# Fitting a nanobody to the helices of a DUF2935 protein

A helical surface poses an awkward chemical problem. Its backbone is mostly occupied with its own hydrogen bonds, so a binder must work largely with side chains, and here leucines and aromatic rings lie among charged groups. The binder has to cover the greasy parts without stranding a polar group away from water.

The target is a DUF2935 domain-containing protein from the Terrabacteria group, possibly just one domain of it: MVNEVEEYLRVLKYLKNSQVPPTFHELHHHLVWLLDASGHAGAINDNLDQTEKRLKEVSDTYRRHFEDFYLKAVEMTGYLRTNLESFPALSRMNNDVSLEIRLFMGFLEELEELELSEQALGSFAPLMADHMYREECYYLTKVAQSARTELPECDPGKPRTQREE

The starting binder is a 119-residue nanobody: QVQLVESGGGLVQAGGSLRLSCAASGSITYIDAMGWYRQAPGKQRELVAAISFSGSRVYADSVKGRFTISRDNAKNTVYLQMNSLKPGDTAVYYCNLTERRIRGSEDYWGQGTQVTVSS

The predicted pose of the binder on its target:
């Protein structure tokens, strides 16, 4: 399996050799970033105090949703081995994942605001929420590029908190 | 199994307001999200607004501050209040419901309602 560090190192290898990185199929991005998104949701759950029942339940629900999407992406990888590179179910998955990630980004914004206003109990840092937000924005960007659809409005290279300053 | 009935579209002058409604009926197990997409001629369908299972809301940047999504959980109905409408908001607006199932999801779409904003 490929994680975000491995993806970064792969791109750097091409840039180090003055080469254009290859375009990857959107399922590659799904396999990398859905597992990462599930990990983010799990980490949020782990770092919220036990009294934050609503936030912990929401976090755990996102973790399960991303895990289910990941498993579906794994199944679809086997389907591509039959020489179908694009099909309606894949387009539907791209859309479903994109919506879920955007909603999760909205949840990350809520968490960051709660932590900045000290209205949530736990060890979850606002900087960690911003980091997760930018990675999810990058994921949406890669899916849109691979599927040749409209790019997201977010900027993965710009911290959200700096935009407010 | 799930049916979406949209209403509230029509013709309005720029600066005006419309409120869209979408009622879901049928056998619904778990609503992950409900929302609105729009498609103008020659353009791709784009997300306008959505509200999640937890009540979190997202909006396209082009409509933030002008549009408000809300939900009546008792009626499985979502609303889109559209204020300060611009000619660029002219499109067919589609209601979407994402139902969460074991190992997947189902997307349901309404037939669409036309919104036309004249200058």
């Amino acid at each position: 399996m490929v994680n975000e560090v491995e993806e970064y190192l792969r791109v750097l290898k091409y840039l180090k050799n003055s080469q254009v990185p290859p375009t990857f199929h959107e399922l590659h991005h799904h396999l990398v970033w859905l597992l990462d998104a599930s990990g983010h949701a799990g980490a949020i759950n782990d770092n919220l105090d036990q009294t934050e029942k609503r936030l912990k339940e929401v976090s755990d629900t996102y973790r399960r949703h991303f895990e289910d999407f990941y498993l579906k992406a794994v199944e679809m990888t086997g389907y591509l081995r039959t020489n179908l590179e694009s099909f309606p179910a894949l387009s539907r998955m791209n859309n479903d994942v994109s919506l879920e990630i955007r909603l999760f980004m909205g949840f990350l914004e809520e968490l960051e605001e709660l932590e900045l206003s000290e209205q949530a109990l736990g060890s979850f840092a606002p900087l960690m929420a911003d980091h997760m937000y930018r990675e999810e924005c990058y994921y949406l960007t890669k899916v849109a590029q691979s599927a040749r659809t409209e790019l997201p409005e977010c900027d993965p290279g710009k911290p959200r908190t700096q935009r407010e300053e | 199994q799930v049916q979406l009935v949209e209403s509230g579209g029509g013709l309005v002058q720029a600066g005006g307001s419309l409120r869209l409604s979408c009622a879901a009926s049928g056998s619904i197990t778990y609503i992950d999200a409900m929302g609105w997409y729009r498609q103008a001629p020659g353009k791709q369908r784009e997300l306008v607004a959505a509200i999640s299972f937890s009540g979190s809301r997202v909006y396209a940047d082009s409509v933030k501050g002008r549009f408000t999504i809300s939900r009546d959980n008792a009626k499985n109905t979502v609303y889109l209040q559209m204020n300060s409408l611009k000619p660029g908001d002219t499109a067919v607006y589609y209601c979407n419901l994402t139902e969460r199932r074991i190992r997947g999801s189902e997307d349901y779409w309404g037939q669409g309602t036309q919104v036309t904003v004249s200058s």

Numbering runs sequentially along each chain and follows no antibody scheme. Every structure and every change in binding here is a computer prediction, with no lab measurement behind it. Mutations are always in the binder, and each mutant is made from and compared with the parent sequence, meaning the best design so far.

## The CDR1 region

A33T changes an alanine that only grazes target L99 and L103. Predicted binding strength for this mutant is higher than for the parent sequence. T33 itself just brushes target L103, but the nanobody shifts: binder A50 settles against target L99, and binder S52 and S54 hydrogen-bond to target Y62, while framework contacts with target E150 and a backbone hydrogen bond to target E153 disappear. The benefit probably comes from this reseating. A33T is carried forward.

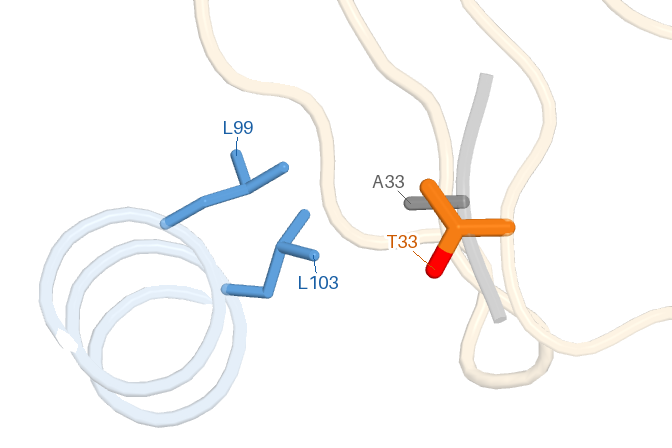
A33T beside target L99 and L103, with the old side chain gray, the new one orange and target residues blue. Throughout, dashed lines are the polar contacts of just the one model drawn; some don't hold up in repeat predictions, and the text doesn't count them.

I28L and M34L together replace residues that have no lasting contact with the target. As a result, predicted affinity rises. Neither leucine makes steady contact either, so the interface offers no explanation, though an effect on the loop's shape is possible. Both join the parent sequence.

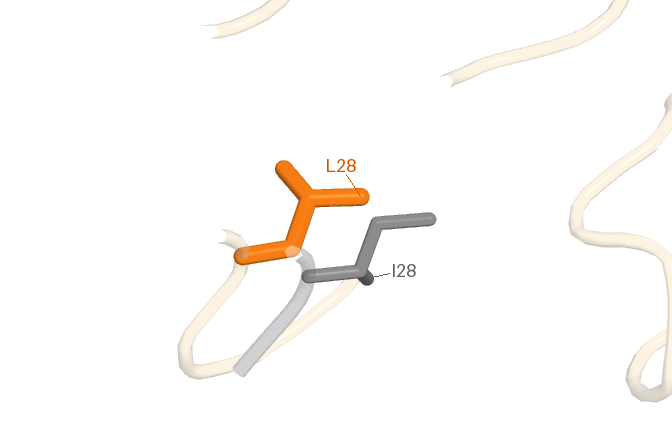
I28L, with no target residue near enough to draw.

## CDR2 against the helices

Next comes S56M. The serine packs against target L103 and hydrogen-bonds to the backbone of target L103 and F107. Modelled binding is greatly diminished by the mutation, and no reliable complex emerges. Methionine has no hydroxyl to offer that backbone, and probably needs more room too.

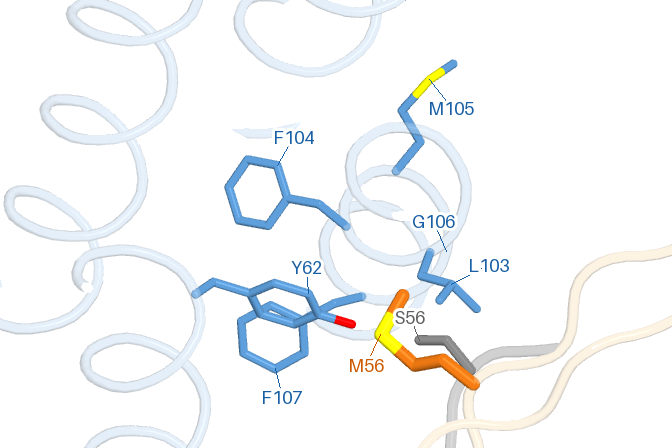
S56M overlaid on the parent's pose, with target Y62, L103, G106 and F107 among the residues drawn.

If the binder instead acquires S56R at this backbone-bonded position, the complex is expected to be much less stable. Its placement becomes uncertain. Arginine can donate hydrogen bonds, but its donors sit at the end of a long chain, probably too far out to stand in for serine's.

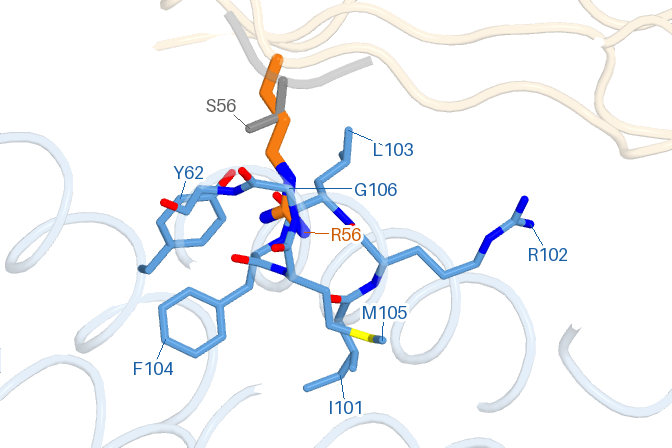
S56R overlaid on the parent's pose, near target Y62 and the stretch from I101 to F107.

S56I puts a branched hydrocarbon in place of the same serine next to target L103. This mutant is predicted to bind far less avidly than the parent sequence, again without a dependable arrangement. A greasy neighbor is evidently not enough to favor a greasy side chain, and the position seems to need a compact polar group.

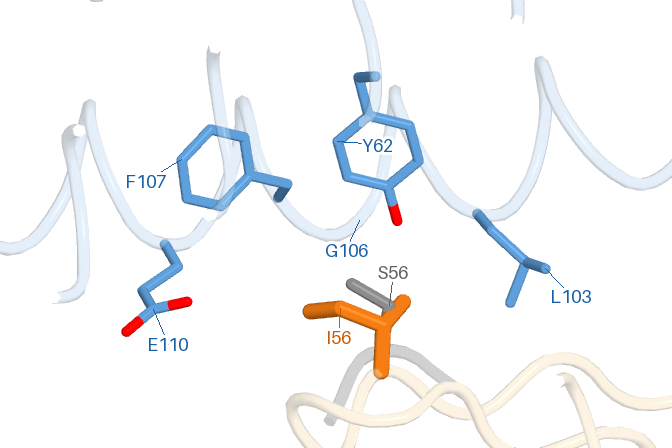
S56I overlaid on the parent's pose, with target Y62, L103, G106, F107 and E110.

F53Y is paired with R101K in CDR3. F53 rests on target V58, T61, Y62 and H65, while R101 only skims target D68. Computed binding strength is far below the parent's. The docking is too uncertain to read contacts from. F53 has more to lose, but this pair cannot assign the blame.

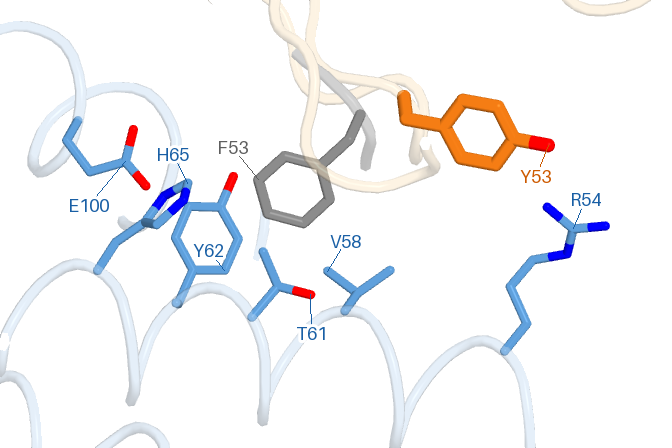
F53Y among target R54, V58, T61, Y62, H65 and E100.

F53R changes the same ring, and is combined with V58L at a binder valine that lies against target L99, R102 and L103. With these mutations, much of the predicted affinity is lost, and no trustworthy complex forms. Putting a charge in the ring's place and enlarging a packed valine could each disturb the fit.

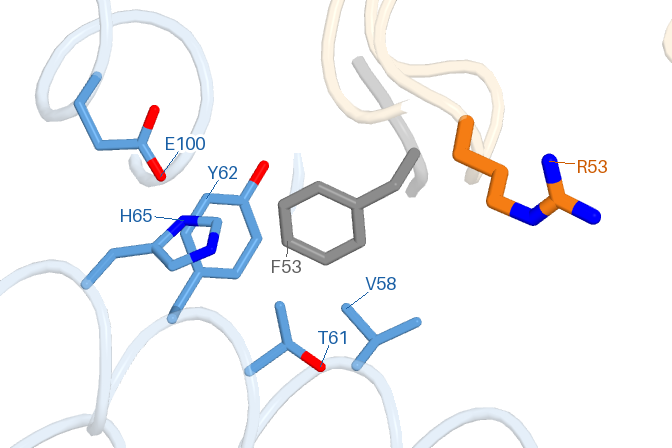
F53R overlaid on the parent's pose, with target V58, T61, Y62, H65 and E100.

S52M and S54Y replace the serines that hydrogen-bond to target Y62. S52 also packs on target L103, and S54 on target V58 and Y62. Predicted binding is sharply diminished, and the nanobody finds no clear seat. Both replacements are much larger, and probably cannot reproduce the close polar approach to the tyrosine.

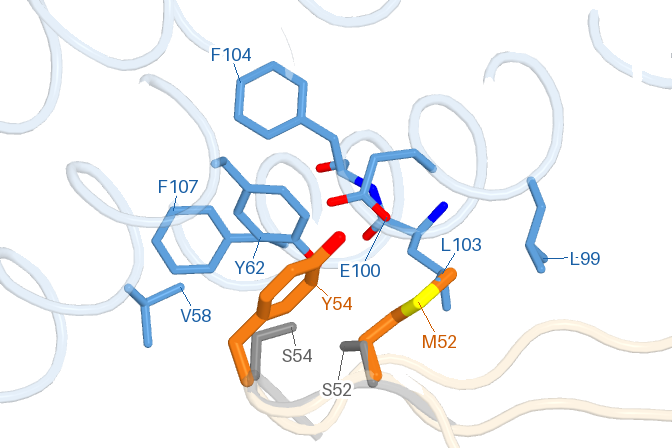
S52M and S54Y overlaid on the parent's pose, with target V58, Y62, L103 and their neighbors.

S52T keeps a hydroxyl at the position bonded to target Y62, and comes with R57T, at an arginine that hardly reaches target L103. Assuming the binder acquires both, the modelled complex is far less stable, with no convincing geometry. Threonine's extra methyl may crowd position 52, or R57 may matter in a way its contacts don't show.

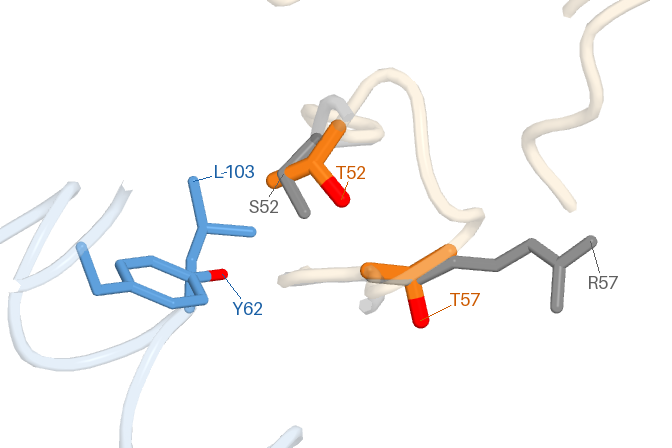
S52T and R57T overlaid on the parent's pose, beside target Y62 and L103.

## CDR1 and the base of CDR3

I31F in CDR1 and E99D in CDR3 alter binder residues with no persistent target contact. The mutant is expected to bind more avidly than the parent sequence. The new side chains also stay off the target, but binder S56 now packs against target G106, and binder R103 forms a salt bridge with target E75. The loops may have adjusted indirectly, though neither mutation can be credited alone. Both are carried forward.

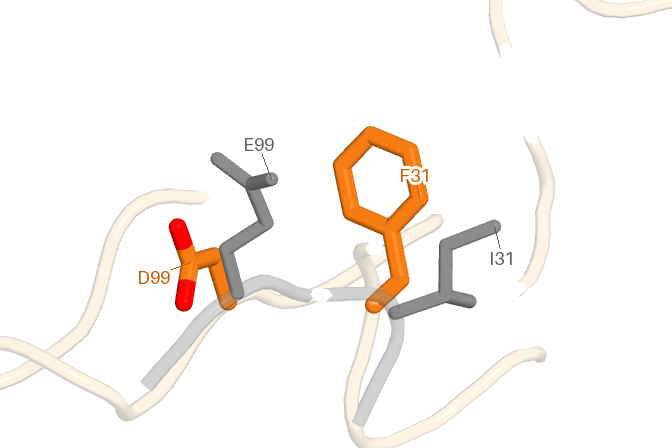
I31F and E99D, with no target residue within drawing range.

## Around the target's Y62 and H65

S52D and S56A change the serine bonded to target Y62 and the one bonded to the target's backbone. Predicted binding strength falls far below the parent's. D52 keeps its hydrogen bond to Y62 and its packing on target L103, but A56 only brushes target L103 and F107. Binder S54 lets go of Y62, and binder F53 leaves target H65. The missing hydroxyl suggests that smallness alone is insufficient at position 56, although aspartate's charge may contribute.

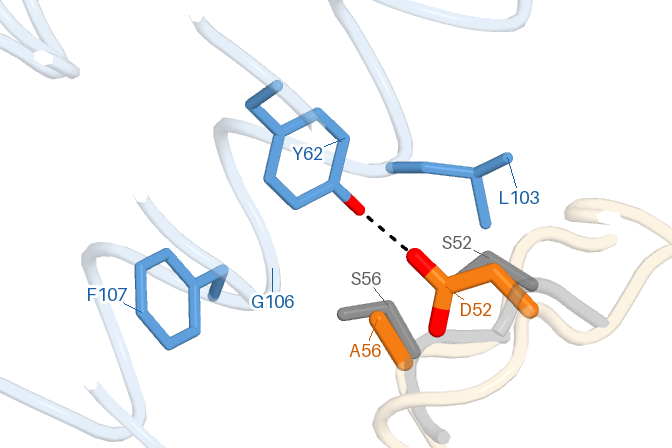
S52D and S56A with target Y62, L103, G106 and F107.

F53Y on its own adds just a hydroxyl to the ring lying on target V58, T61, Y62 and H65. As a result, predicted affinity drops steeply. The nanobody shifts, leaving Y53 in glancing contact with target R54. Binder R100 gains a backbone hydrogen bond to target H65, but binder D32, A50 and S52 lose their holds on target H65, L99 and Y62, respectively. The ring's site apparently cannot accommodate a polar tip, and this mutation is enough to account for the earlier result with R101K.

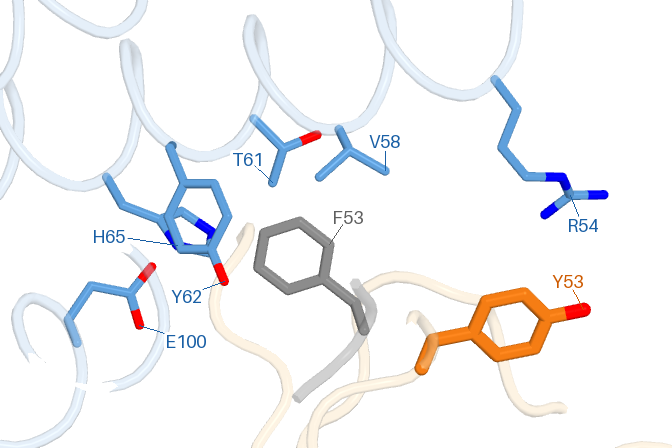
F53Y as a single mutation, with target R54, V58, T61, Y62, H65 and E100.

S54E and R100K are examined together. S54 touches target V58 and bonds to target Y62, while binder R100 lies along target H65 and F69 and forms a salt bridge with target E100. Modelled binding is severely diminished, and no credible complex remains. Glutamate may be too large and charged for the serine's place, and lysine keeps arginine's charge but lacks its flat end for packing against rings.

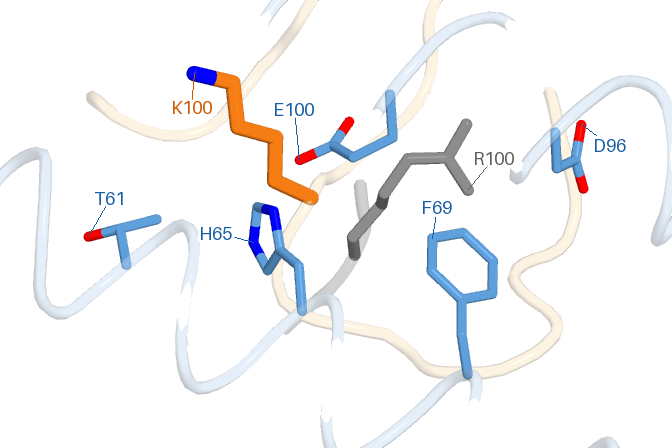
R100K overlaid on the parent's pose, with target T61, H65, F69, D96 and E100.

F53M swaps the packed ring for a flexible chain, while D107W replaces a CDR3 aspartate salt-bridged to target R92. With both, the complex is predicted to be much less stable. W107 packs against target R92 and D96 and hydrogen-bonds to D96, but M53 holds no steady contact, and binder S52 and S54 release target Y62. The new CDR3 contacts seem unable to offset the lost CDR2 grip and salt bridge.

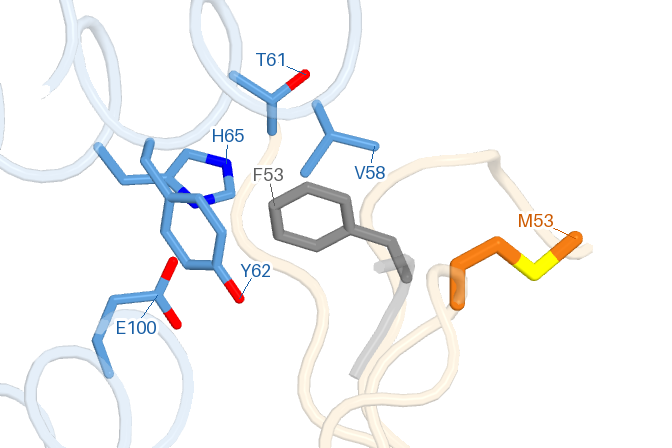
F53M with target V58, T61, Y62, H65 and E100.

A50H enlarges an alanine lying against target L99, and S54A removes a hydroxyl at target Y62. This mutant is expected to bind far less avidly than the parent sequence, and its position on the target is unresolved. Crowding at L99, the lost hydrogen bond, or both could be responsible.

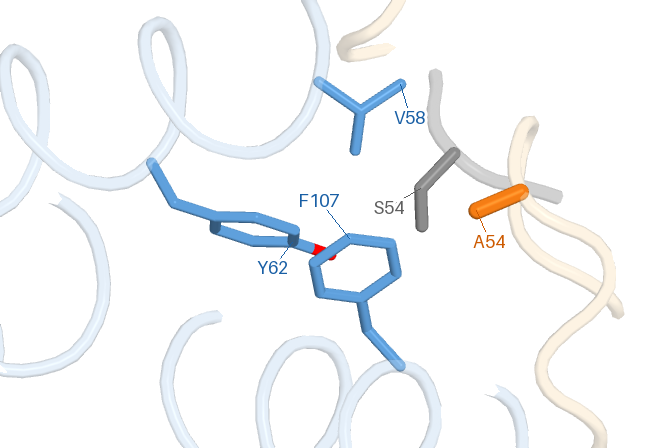
S54A beside target V58, Y62 and F107.

F53R now appears alone, replacing the ring that spans target V58, T61, Y62 and H65. Computed binding strength is far lower than for the parent sequence. R53 finds no stable partner, and binder S52 and S54 lose their bonds to target Y62. Every replacement of F53 that yields readable contacts also costs S52 its hydrogen bond, suggesting that the phenylalanine holds the surrounding loop in position.

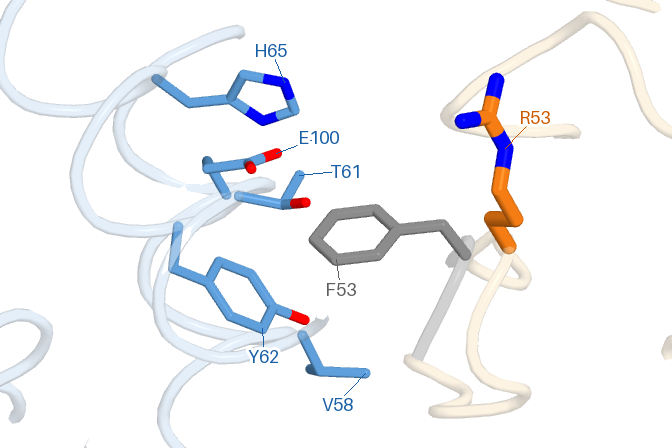
F53R as a single mutation, with target V58, T61, Y62, H65 and E100.

## CDR2 and the tip of CDR3

S56H changes the backbone-bonded serine, and R103N replaces a binder arginine that packs on target L71 and pairs with target E75. Together they bring a large loss of predicted affinity. H56 hydrogen-bonds to target E110 and the backbone of target G106, packing on G106 and F107, while N103 merely grazes target D68. Binder F31 picks up target E57, but binder D32 and F53 leave target H65, and binder S52 releases target Y62. Histidine may make its new bonds at the cost of displacing the loop.

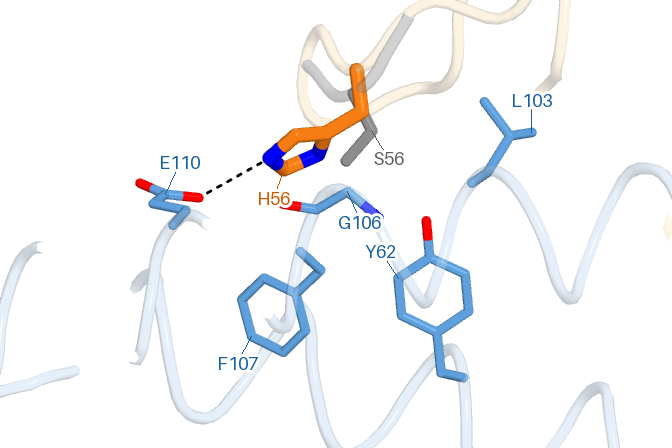
S56H with target Y62, L103, G106, F107 and E110.

R103Q alone removes the charge from the same arginine at target L71 and E75. Predicted binding is essentially unaffected, and the parent sequence is retained. Q103 has no steady target contact, so the salt bridge appears dispensable, perhaps because water competes for it. This points to S56H as the likelier culprit in the previous mutant, although glutamine is not asparagine.

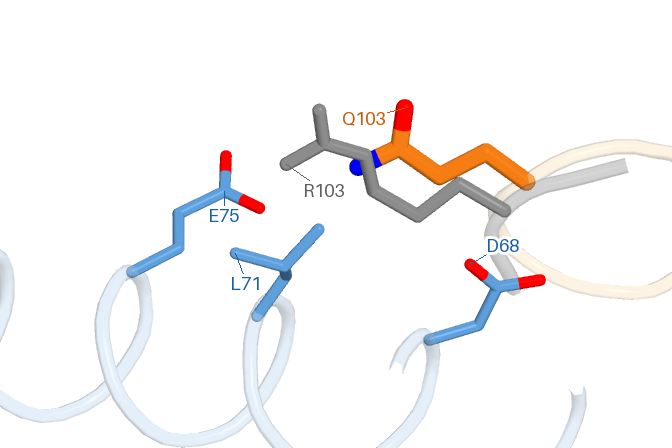
R103Q near target D68, L71 and E75.

## The whole interface

The best design carries I28L, I31F, A33T, M34L and E99D. It is predicted to bind far better than the starting nanobody, through a confidently modelled interface.

Its sequence is: QVQLVESGGGLVQAGGSLRLSCAASGSLTYFDTLGWYRQAPGKQRELVAAISFSGSRVYADSVKGRFTISRDNAKNTVYLQMNSLKPGDTAVYYCNLTDRRIRGSEDYWGQGTQVTVSS

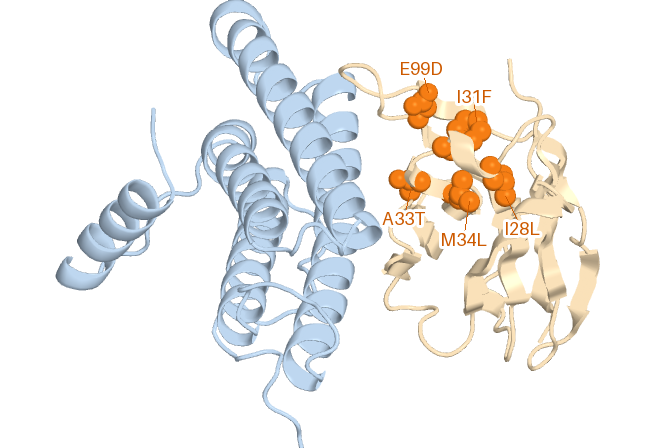
The final complex, with the target pale blue, the binder pale orange and side chains that differ from the start as orange spheres.

The predictions favor a binder anchored by CDR2. The firmest preferences are phenylalanine at position 53, on target V58, T61, Y62 and H65, and serine at 56, against the backbone of target L103 and F107. Small hydroxyl-bearing side chains at 52 and 54 appear to suit target Y62, compact hydrophobic ones at 50 and 58 cover target L99, and binder R100 pairs with target E100. These positions were changed only in pairs, so their individual needs are less certain. The charge of binder R103 seems optional.

The predictions disfavor added bulk or charge in CDR2, removal of its hydroxyls, and even tyrosine in place of its phenylalanine. The gains come from residues in and around CDR1 and at the base of CDR3 that touch the target little or not at all, and which may help present the side chains that do.